The starting design is an antibody Fv directed at a bacterial glycine cleavage system H protein. All structures and outcomes described here come from prediction, and none has been measured.

Target sequence: MSITEKILCSKSHEFLLDNGDNTFTIGLTDYAVEQLGDIVFLELPEVDTEYKKGETFATIESVKAASEIYMPISGKIIEINEEAVDSPEILNEDSYEKGWLVKIEATGDAANEQNDLLEYEDYKEELE

Starting design: VH: QVQLQQWGAGLLKPSETLSLTCAVYGGSLDGYDWSWIRQPPGKGLEWIGEIDSSGWTNYNPSLKSRVTMSVDTSKNQFSLKVSSVTAADTAVYFCARHGVLAPWMDVWGKGTTVTVSS VL: QSVLTQPPSASGTPGQRVSISCSGSSSNIGAHSVWWYQQLPGTAPKLLIFMNNERPSGVPDRFSGSKSGTSASLAISGLRSEDEADYYCAALEAPDLYVVFGTGTKVTVL

Computed backbone of the complex, before any changes:
């Protein structure tokens, strides 16, 4: 399966990948990165920080815009993508495998919190 | 750069439907969220809701039962309707553009005064 | 409706520093960034600060913002007569992510 067949997407354009071990990978969809343009700055949280679903966990800047990134489910940060912080332009190359932002361990009711997330194909239909 | 021009009926009777339109110049509806905000005389700002170019909406829960927003991409316009108006709906109404993937509004229309007679 | 609480007024003389507080809760300011608007008399609001402390292009650096916990603050240093306006904070309200505004502060330059 391609990575887009495995992810869920929020209406705020974060993706959630279930890693199969109660951990998840989070980043921005290719649509979000396309709308922002050339990424020039990324600020990620410290490992071990906890966030509730919907909280801002990161900020991103492009040549034309600045935005906030929201947690798609509740979790504790267990890993950050240091390469993306050092070289934010990798998000423009591949927002999924290279440009993921954080890995989390879920701290809430992960199954229930995923209920408002969309499979990639349904998410794309919401974009027209 | 991007400019918002808004219009609509300024004087309404109770129970009528408020209808306002905002046209976007120097840019496209696509890729942005668009809001309506109102300000009663002498009072603060109240967010009414937002819409994107695909027609997805998010409304202030206190107004949701009476509010409908719509978009017309062929005209590069978006619109607000508020049904069953009362004197409490008397306000200046603003349309606004959000920043790219942002919750803050960075471009505003000049406002339209709507008065609902008592 | 949720609101963010601001003092109704603040004042200073030219050259002074004026601070405006904005008090919220864990579901708005505690979870999200704060942004600020300036509204000159008879005009639309203008974005003054976003992401707690960032200034849009064209906003002087004498305007600054900060956030701590469930509260935020706007500071105006070197107060000028043209700063006489209404100021509003704003944030998202979780979980539905709708916009809430502060109650507004009228700044008067004496």
């Amino acid at each position: 399966m391609s990575i887009t067949e495995k992810i869920l997407c929020s209406k705020s354009h974060e993706f959630l990948l279930d890693n199969g071990d109660n951990t998840f990978t989070i980043g921005l969809t290719d649509y979000a990165v396309e709308q922002l343009g050339d990424i020039v700055f990324l600020e990620l949280p410290e490992v071990d920080t906890e966030y509730k679903k919907g909280e801002t966990f990161a900020t991103i800047e492009s040549v034309k815009a600045a935005s906030e990134i929201y947690m798609p489910i509740s979790g504790k940060i267990i890993e950050i993508n240091e390469e993306a912080v050092d070289s934010p332009e990798i998000l423009n190359e591949d927002s999924y495998e290279k440009g993921w932002l954080v890995k989390i361990e879920a701290t809430g009711d992960a199954a229930n919190e995923q209920n408002d997330l969309l499979e990639y194909e349904d998410y794309k239909e919401e974009l027209e | 750069q991007v400019q918002l021009q808004q219009w609509g009926a300024g004087l309404l009777k109770p129970s009528e439907t408020l209808s306002l339109t905002c046209a976007v110049y120097g840019g496209s509806l696509d890729g942005y969220d668009w809001s309506w905000i109102r300000q009663p005389p002498g009072k603060g700002l109240e967010w009414i809701g937002e819409i994107d170019s695909s027609g997805w909406t998010n409304y202030n829960p206190s107004l949701k039962s009476r509010v409908t927003m719509s978009v017309d991409t062929s005209k590069n316009q978006f619109s607000l309707k508020v049904s069953s108006v009362t004197a409490a709906d008397t306000a200046v109404y603003f349309c606004a553009r959000h920043g790219v993937l942002a919750p803050w509004m960075d471009v505003w229309g000049k406002g339209t005064t709507v008065t609902v007679s008592s | 409706q949720s609101v963010l609480t601001q003092p109704p007024s603040a004042s200073g003389t030219p050259g002074q520093r004026v601070s405006i507080s904005c008090s919220g809760s864990s579901s708005n300011i505690g979870a999200h960034s704060v942004w600020w608007y300036q509204q000159l008399p008879g005009t639309a609001p203008k974005l003054l600060i976003f992401m707690n402390n960032e200034r849009p292009s064209g906003v002087p650096d004498r305007f600054s913002g900060s956030k701590s916990g469930t509260s935020a603050s706007l500071a105006i240093s070197g107060l000028r007569s043209e700063d006489e306006a209404d100021y509003y904070c704003a944030a998202l309200e979780a979980p539905d992510l709708y916009v809430v505004f502060g109650t507004g502060t009228k700044v008067t330059v004496l």

Numbering is sequential along each chain rather than by an antibody scheme. Binder residues carry VH or VL, and all others belong to the target.

In the starting pose, VH Trp56 rests on Lys11, VH Val100 on the helical Gln35 and Leu36, and VH Trp104 on Glu68. VL Ala31, VL His32 and VL Ser33 supply hydrogen bonds to Thr56 or Glu68, while VL Met51 meets Thr59 and VL Leu92 meets Tyr70. Each candidate is compared with the template, the best design so far.

What does VH p.Leu101Val do in CDR-H3, where leucine only grazes His13, Ser67 and Glu68? The candidate ranks far worse, and the template stands. Valine contacts Leu36 and Ser67, with a backbone hydrogen bond to the latter, while VH Val100 trades Leu36 for His13. A shorter, beta-branched side chain may seat this loop less well despite the new contacts.

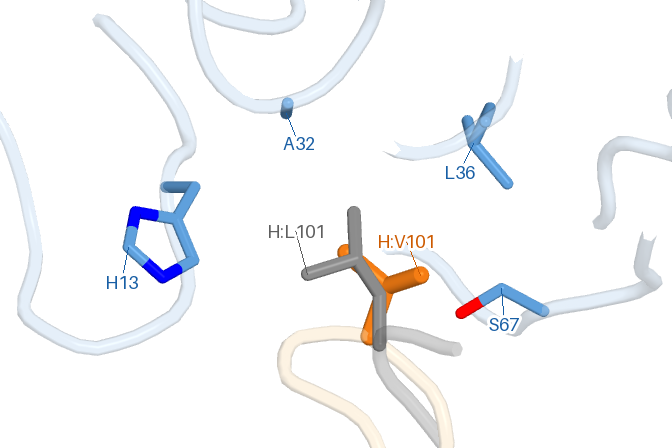
VH p.Leu101Val, with the old side chain gray, the new one orange, and target His13, Ala32, Leu36 and Ser67 blue. Throughout, dashed lines are the polar contacts of just the one model drawn; a bond that most other predictions lack is treated as absent in the text.

How does VH p.Pro103Asp fare, replacing a CDR-H3 proline that brushes Tyr70? It is predicted to be deleterious and is dropped. Aspartate lies against Tyr70 and hydrogen-bonds to it, but also brings a negative charge close to Glu68. Repulsion, along with the loss of proline's rigidity, probably outweighs the added bond.

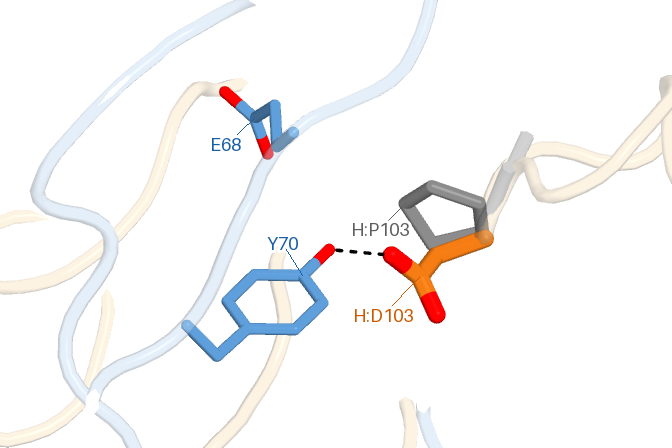
VH p.Pro103Asp beside target Glu68 and Tyr70.

What about VH p.Leu101Gly + VH p.Trp104Tyr + VL p.His32Asn? The leucine makes only glancing contacts, the tryptophan leans on Glu68, and the CDR-L1 histidine bonds to Thr56 and touches Tyr70. This candidate ranks better and becomes the template. VH Gly101 forms a backbone hydrogen bond to Ser67, VH Tyr104 skims Ala66, and VL Asn32 bonds to the backbones of Gly54 and Thr56 as well as the Thr56 side chain.

Elsewhere, VL Leu97 reaches Gly54, VL Asp96 approaches Asp116, and VH Val100 leaves Gln35. Asparagine's richer hydrogen bonding is a plausible contributor, but this comparison cannot apportion credit.

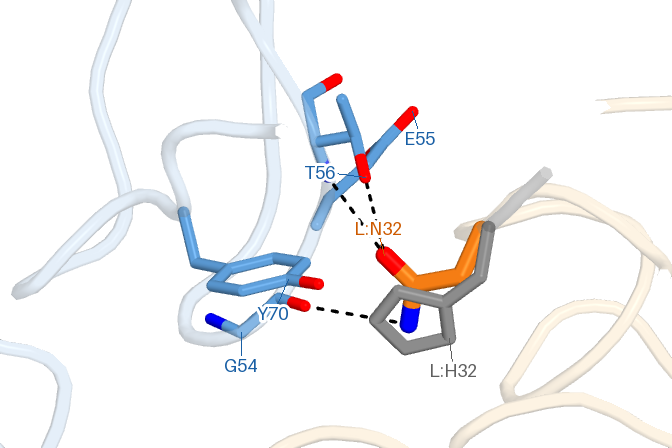
VL p.His32Asn with target Gly54, Glu55, Thr56 and Tyr70.

Where does VH p.Pro103His + VL p.Ala31Lys + VL p.Leu92Phe rank? The proline lightly touches Glu68 and Tyr70, the alanine sits against Glu55 and pairs backbones with Thr56, and the CDR-L3 leucine rests on Tyr70. The combination ranks far worse and is set aside. No reliable pose emerges, so new contacts cannot be read. Larger side chains may crowd the interface, though none can be blamed individually.

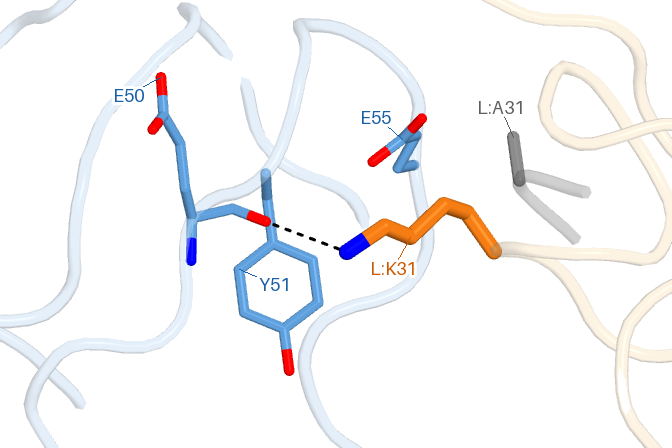
VL p.Ala31Lys near target Glu50, Tyr51 and Glu55.

What follows from VL p.Asn32Gln, which lengthens the side chain bonded to Gly54 and Thr56? Predicted affinity is much lower, so asparagine stays. The complex cannot be modelled with confidence. Glutamine offers the same amide one methylene farther out, which suggests that this target loop needs the group at a precise distance.

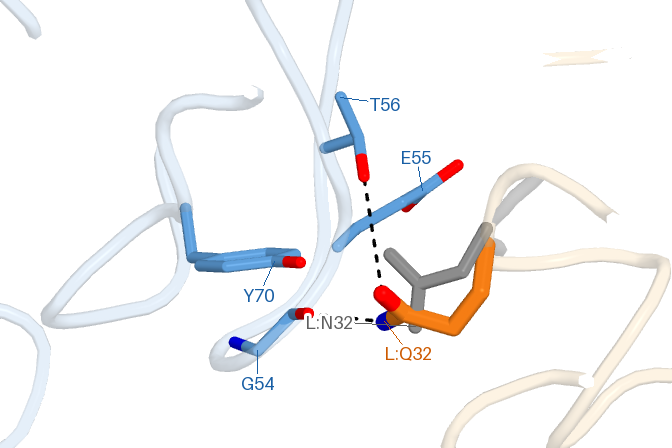
VL p.Asn32Gln alongside target Gly54, Glu55, Thr56 and Tyr70.

What is the effect of VL p.Asp96Tyr in CDR-L3, where aspartate sits near the similarly charged Asp116? It is expected to hurt greatly and is not kept. Tyrosine finds no stable partner, and the pose shifts. Any relief from repulsion seems to be outweighed by the difficulty of accommodating a bulky ring.

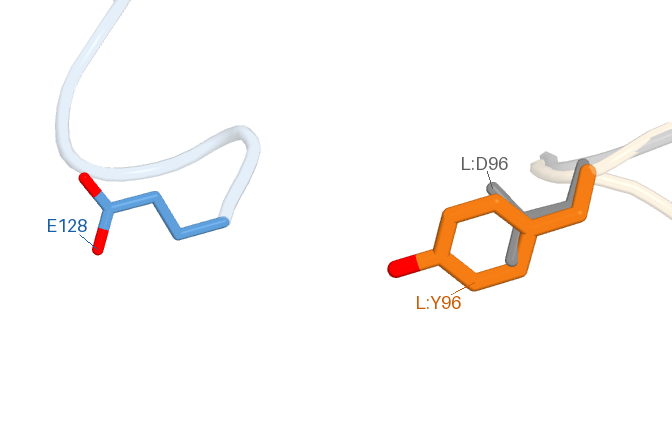
VL p.Asp96Tyr and target Glu128, with the old binder laid onto the new pose.

What happens when VL p.Asn32His returns the starting residue to the position bonded to Gly54 and Thr56? The result is a far poorer predicted binder, and the template is unchanged. Its placement on the target is uncertain. This single mutation shows that asparagine matters in the present background, perhaps because a short amide fits the target backbone better than a ring or a longer amide does.

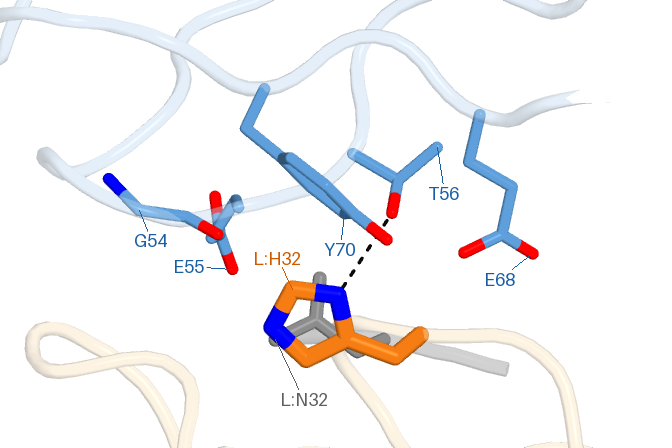
VL p.Asn32His among target Gly54, Glu55, Thr56, Glu68 and Tyr70.

How does VH p.Pro103Tyr + VL p.Asn32Gln + VL p.Pro95Trp compare? The VH proline grazes Glu68 and Tyr70, the asparagine bonds to Gly54 and Thr56, and the CDR-L3 proline lies against Lys53. Predicted to be strongly deleterious, the set is discarded. It yields no trustworthy pose. Glutamine alone already carries a large penalty, so the effects of the aromatic replacements remain unknown.

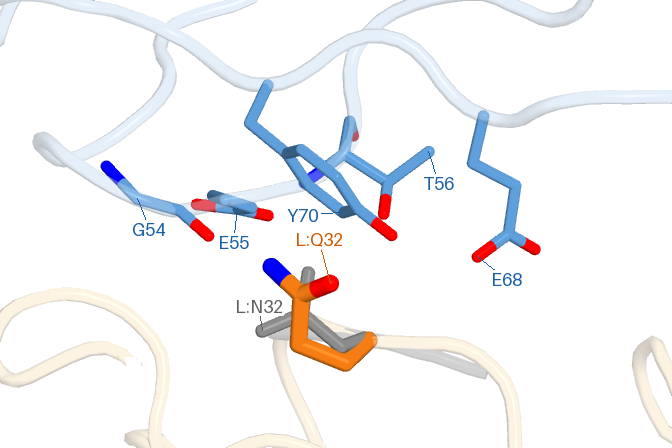
VL p.Asn32Gln, laid onto the template's pose, with target Gly54, Glu55, Thr56, Glu68 and Tyr70.

What comes of VH p.Gly101Leu, restoring leucine where glycine offers a backbone hydrogen bond to Ser67? Predicted affinity is higher, and this candidate becomes the template. Leucine keeps that bond and nestles against the helical Ala32, Gln35 and Leu36. VH Val100 regains Gln35, and VL Met51 adds Ala66. Leucine probably covers nonpolar helix surface that glycine cannot reach and valine reaches only partly.

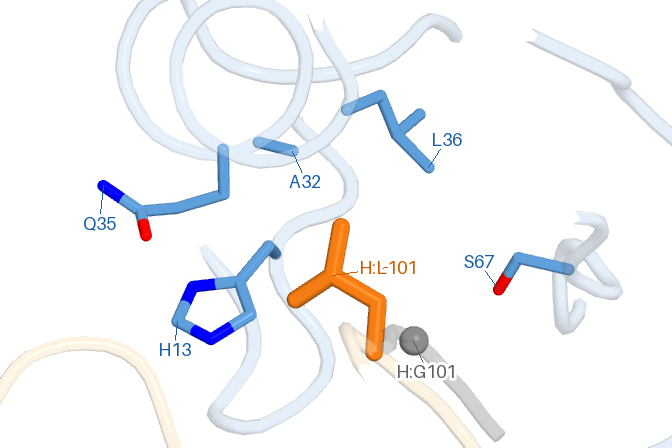
VH p.Gly101Leu with target His13, Ala32, Gln35, Leu36 and Ser67.

Does VH p.Asn58Leu matter, at a CDR-H2 position with no lasting target contact? It is expected to help and is carried into the template. Leucine only brushes Lys11, so the contacts do not explain the gain well.

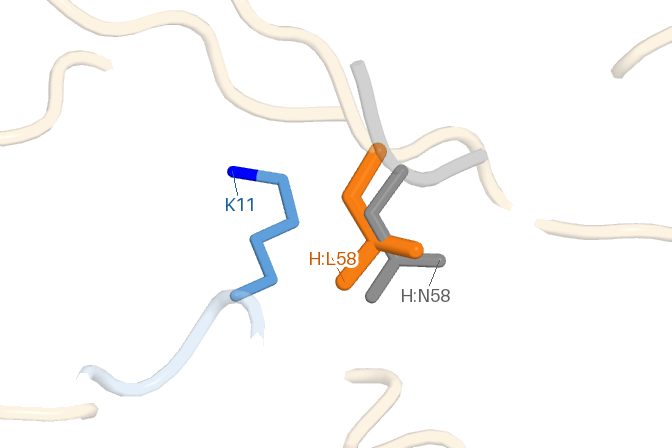
VH p.Asn58Leu next to target Lys11.

How does the ranking respond to VH p.Val100Tyr, where the CDR-H3 valine touches Gln35 and Ala65? It hardly moves, and valine stays. Tyrosine hydrogen-bonds to both the backbone and side chain of Gln35 and lies against Gln35 and Lys64. However, VH Leu101 loses Ala32 and VL Met51 loses Thr59, so local gains may be cancelled by losses elsewhere.

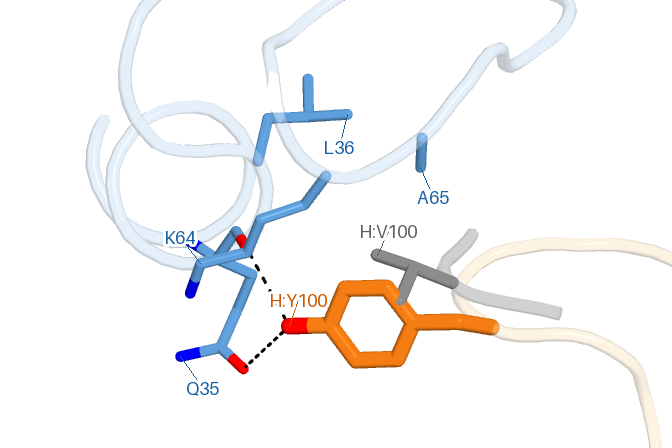
VH p.Val100Tyr amid target Gln35, Leu36, Lys64 and Ala65.

What does VH p.Ser54Asn change in CDR-H2, where serine bonds to the Glu126 backbone and rests on Leu127? It is predicted to be neutral and is not adopted. Asparagine still touches Leu127 and bonds to that residue's backbone instead, while VH Val100 gains a backbone hydrogen bond to Ser67. Either small polar side chain appears able to serve this helix end.

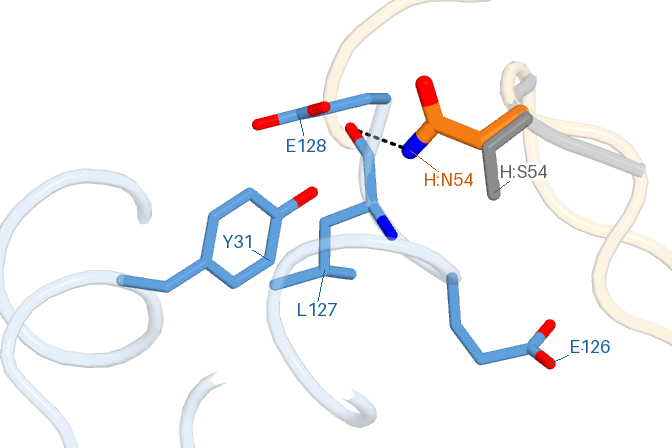
VH p.Ser54Asn by target Tyr31, Glu126, Leu127 and Glu128.

What about VH p.Asp52Ser + VL p.Glu54Arg + VL p.Asp96Asn? The CDR-H2 aspartate skims Leu127, the CDR-L2 glutamate has no consistent partner, and the CDR-L3 aspartate lies near Asp116. Predicted affinity is about the same, so the template remains. VH Ser52 makes no persistent contact, VL Arg54 forms a salt bridge with Glu61, and VL Asn96 grazes Asp116. VH Val100 and VH Leu101 both gain His13, though the former loses Ala65. Surface salt bridges often barely repay the cost of shedding water, which may apply here, or the mutations may offset each other.

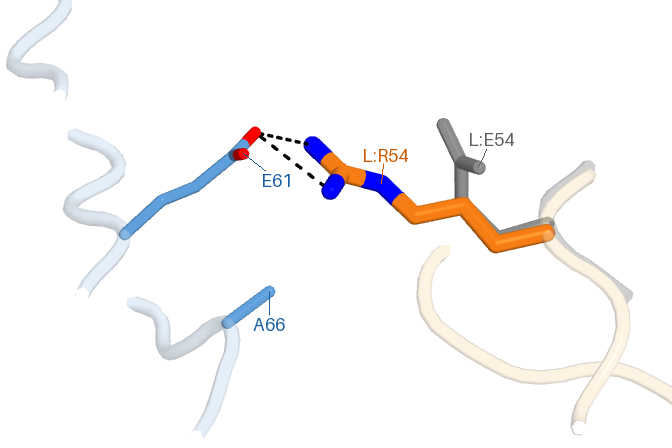
VL p.Glu54Arg with target Glu61 and Ala66.

How does VL p.Asp96Ser fare, removing the negative charge beside Asp116? It ranks about level with the template and is not carried forward. Serine holds no regular contact with the target, and the tie suggests that the neighbouring charges cost little.

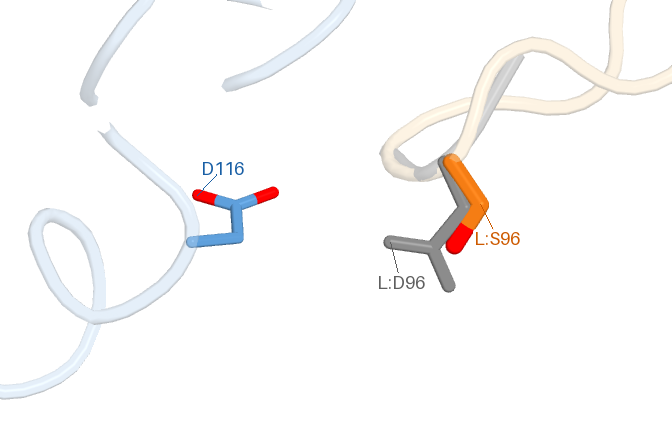
VL p.Asp96Ser and target Asp116.

What results from VH p.Asp33Thr + VL p.Met51Phe + VL p.Pro95Gly? The CDR-H1 aspartate has no stable target contact, the CDR-L2 methionine spans Thr59, Ala66 and Glu68, and the proline meets Lys53. The candidate is a poorer predicted binder and is dropped. VH Thr33 remains unengaged, VL Phe51 touches Ala66, Ser67 and Glu68 but not Thr59, and VL Gly95 exchanges packing for a backbone-to-backbone hydrogen bond with Lys53. Lost packing or a looser CDR-L3 could be responsible, but neither is isolated.

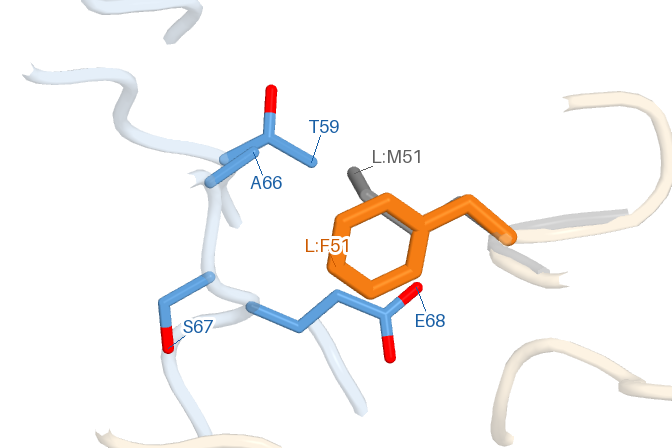
VL p.Met51Phe with target Thr59, Ala66, Ser67 and Glu68.

What does VL p.Asp96Asn do alone, replacing the acid near Asp116 with a similarly sized amide? The mutation is predicted to be neutral, and aspartate stays. Asparagine makes no sustained target contact. Taken with serine and tyrosine, it suggests that size matters more than charge here.

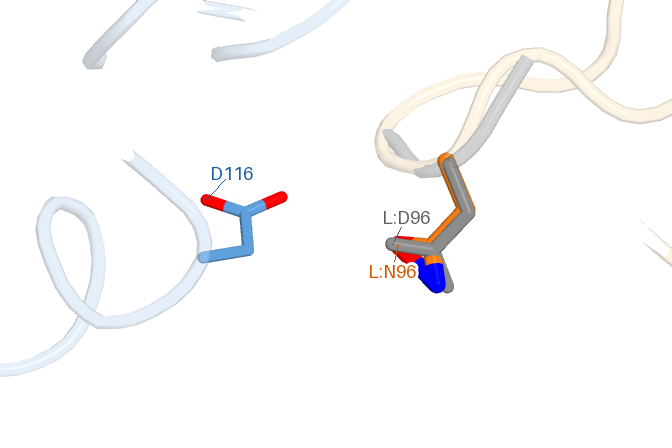
VL p.Asp96Asn shown with target Asp116.

The best design overall carries VH p.Asn58Leu + VH p.Trp104Tyr + VL p.His32Asn. It ranks far better than the starting design, and its interface is confidently predicted.

Its sequence: VH: QVQLQQWGAGLLKPSETLSLTCAVYGGSLDGYDWSWIRQPPGKGLEWIGEIDSSGWTLYNPSLKSRVTMSVDTSKNQFSLKVSSVTAADTAVYFCARHGVLAPYMDVWGKGTTVTVSS VL: QSVLTQPPSASGTPGQRVSISCSGSSSNIGANSVWWYQQLPGTAPKLLIFMNNERPSGVPDRFSGSKSGTSASLAISGLRSEDEADYYCAALEAPDLYVVFGTGTKVTVL

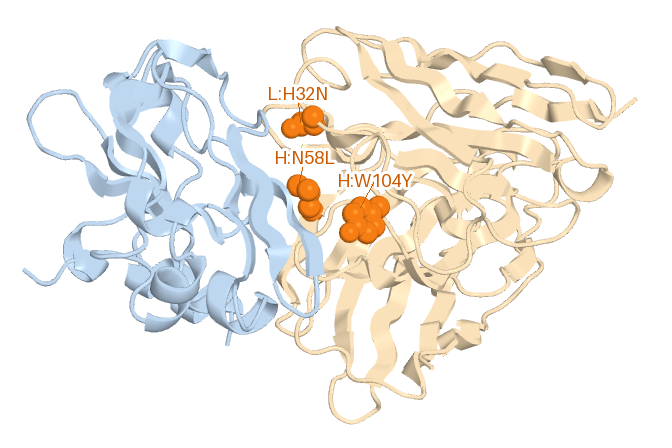
The whole final complex, with the target pale blue, the binder pale orange, and side chains that differ from the start as orange spheres.

Against this target, the predictions favor a short amide at VL Asn32, bonded to the Gly54 to Thr56 loop, and a nonpolar side chain with the reach of VH Leu101, which covers Ala32 and Leu36 while its backbone bonds to Ser67. They also favor VH Leu58, for unclear reasons. VH Tyr104 is never assessed alone.

Around these, the modelled interface uses the aromatic VH Trp56 against Lys11, Leu118, Tyr123, Glu126 and Leu127, and the aliphatic VL Leu92 and VL Leu97 against Tyr70. VL Ala31 pairs backbones with Thr56, VL Ser33 bonds to Glu68, and the flexible VL Met51 lies across the strands. There is latitude at VH Ser54 for asparagine, at VH Val100 for tyrosine, and at VL Asp96 for small polar residues.

The predictions disfavor glutamine or histidine in place of VL Asn32, shortening VH Leu101, an acid near Glu68 in place of VH Pro103, and a bulky ring in place of VL Asp96. An added hydrogen bond or salt bridge does not by itself ensure higher predicted affinity.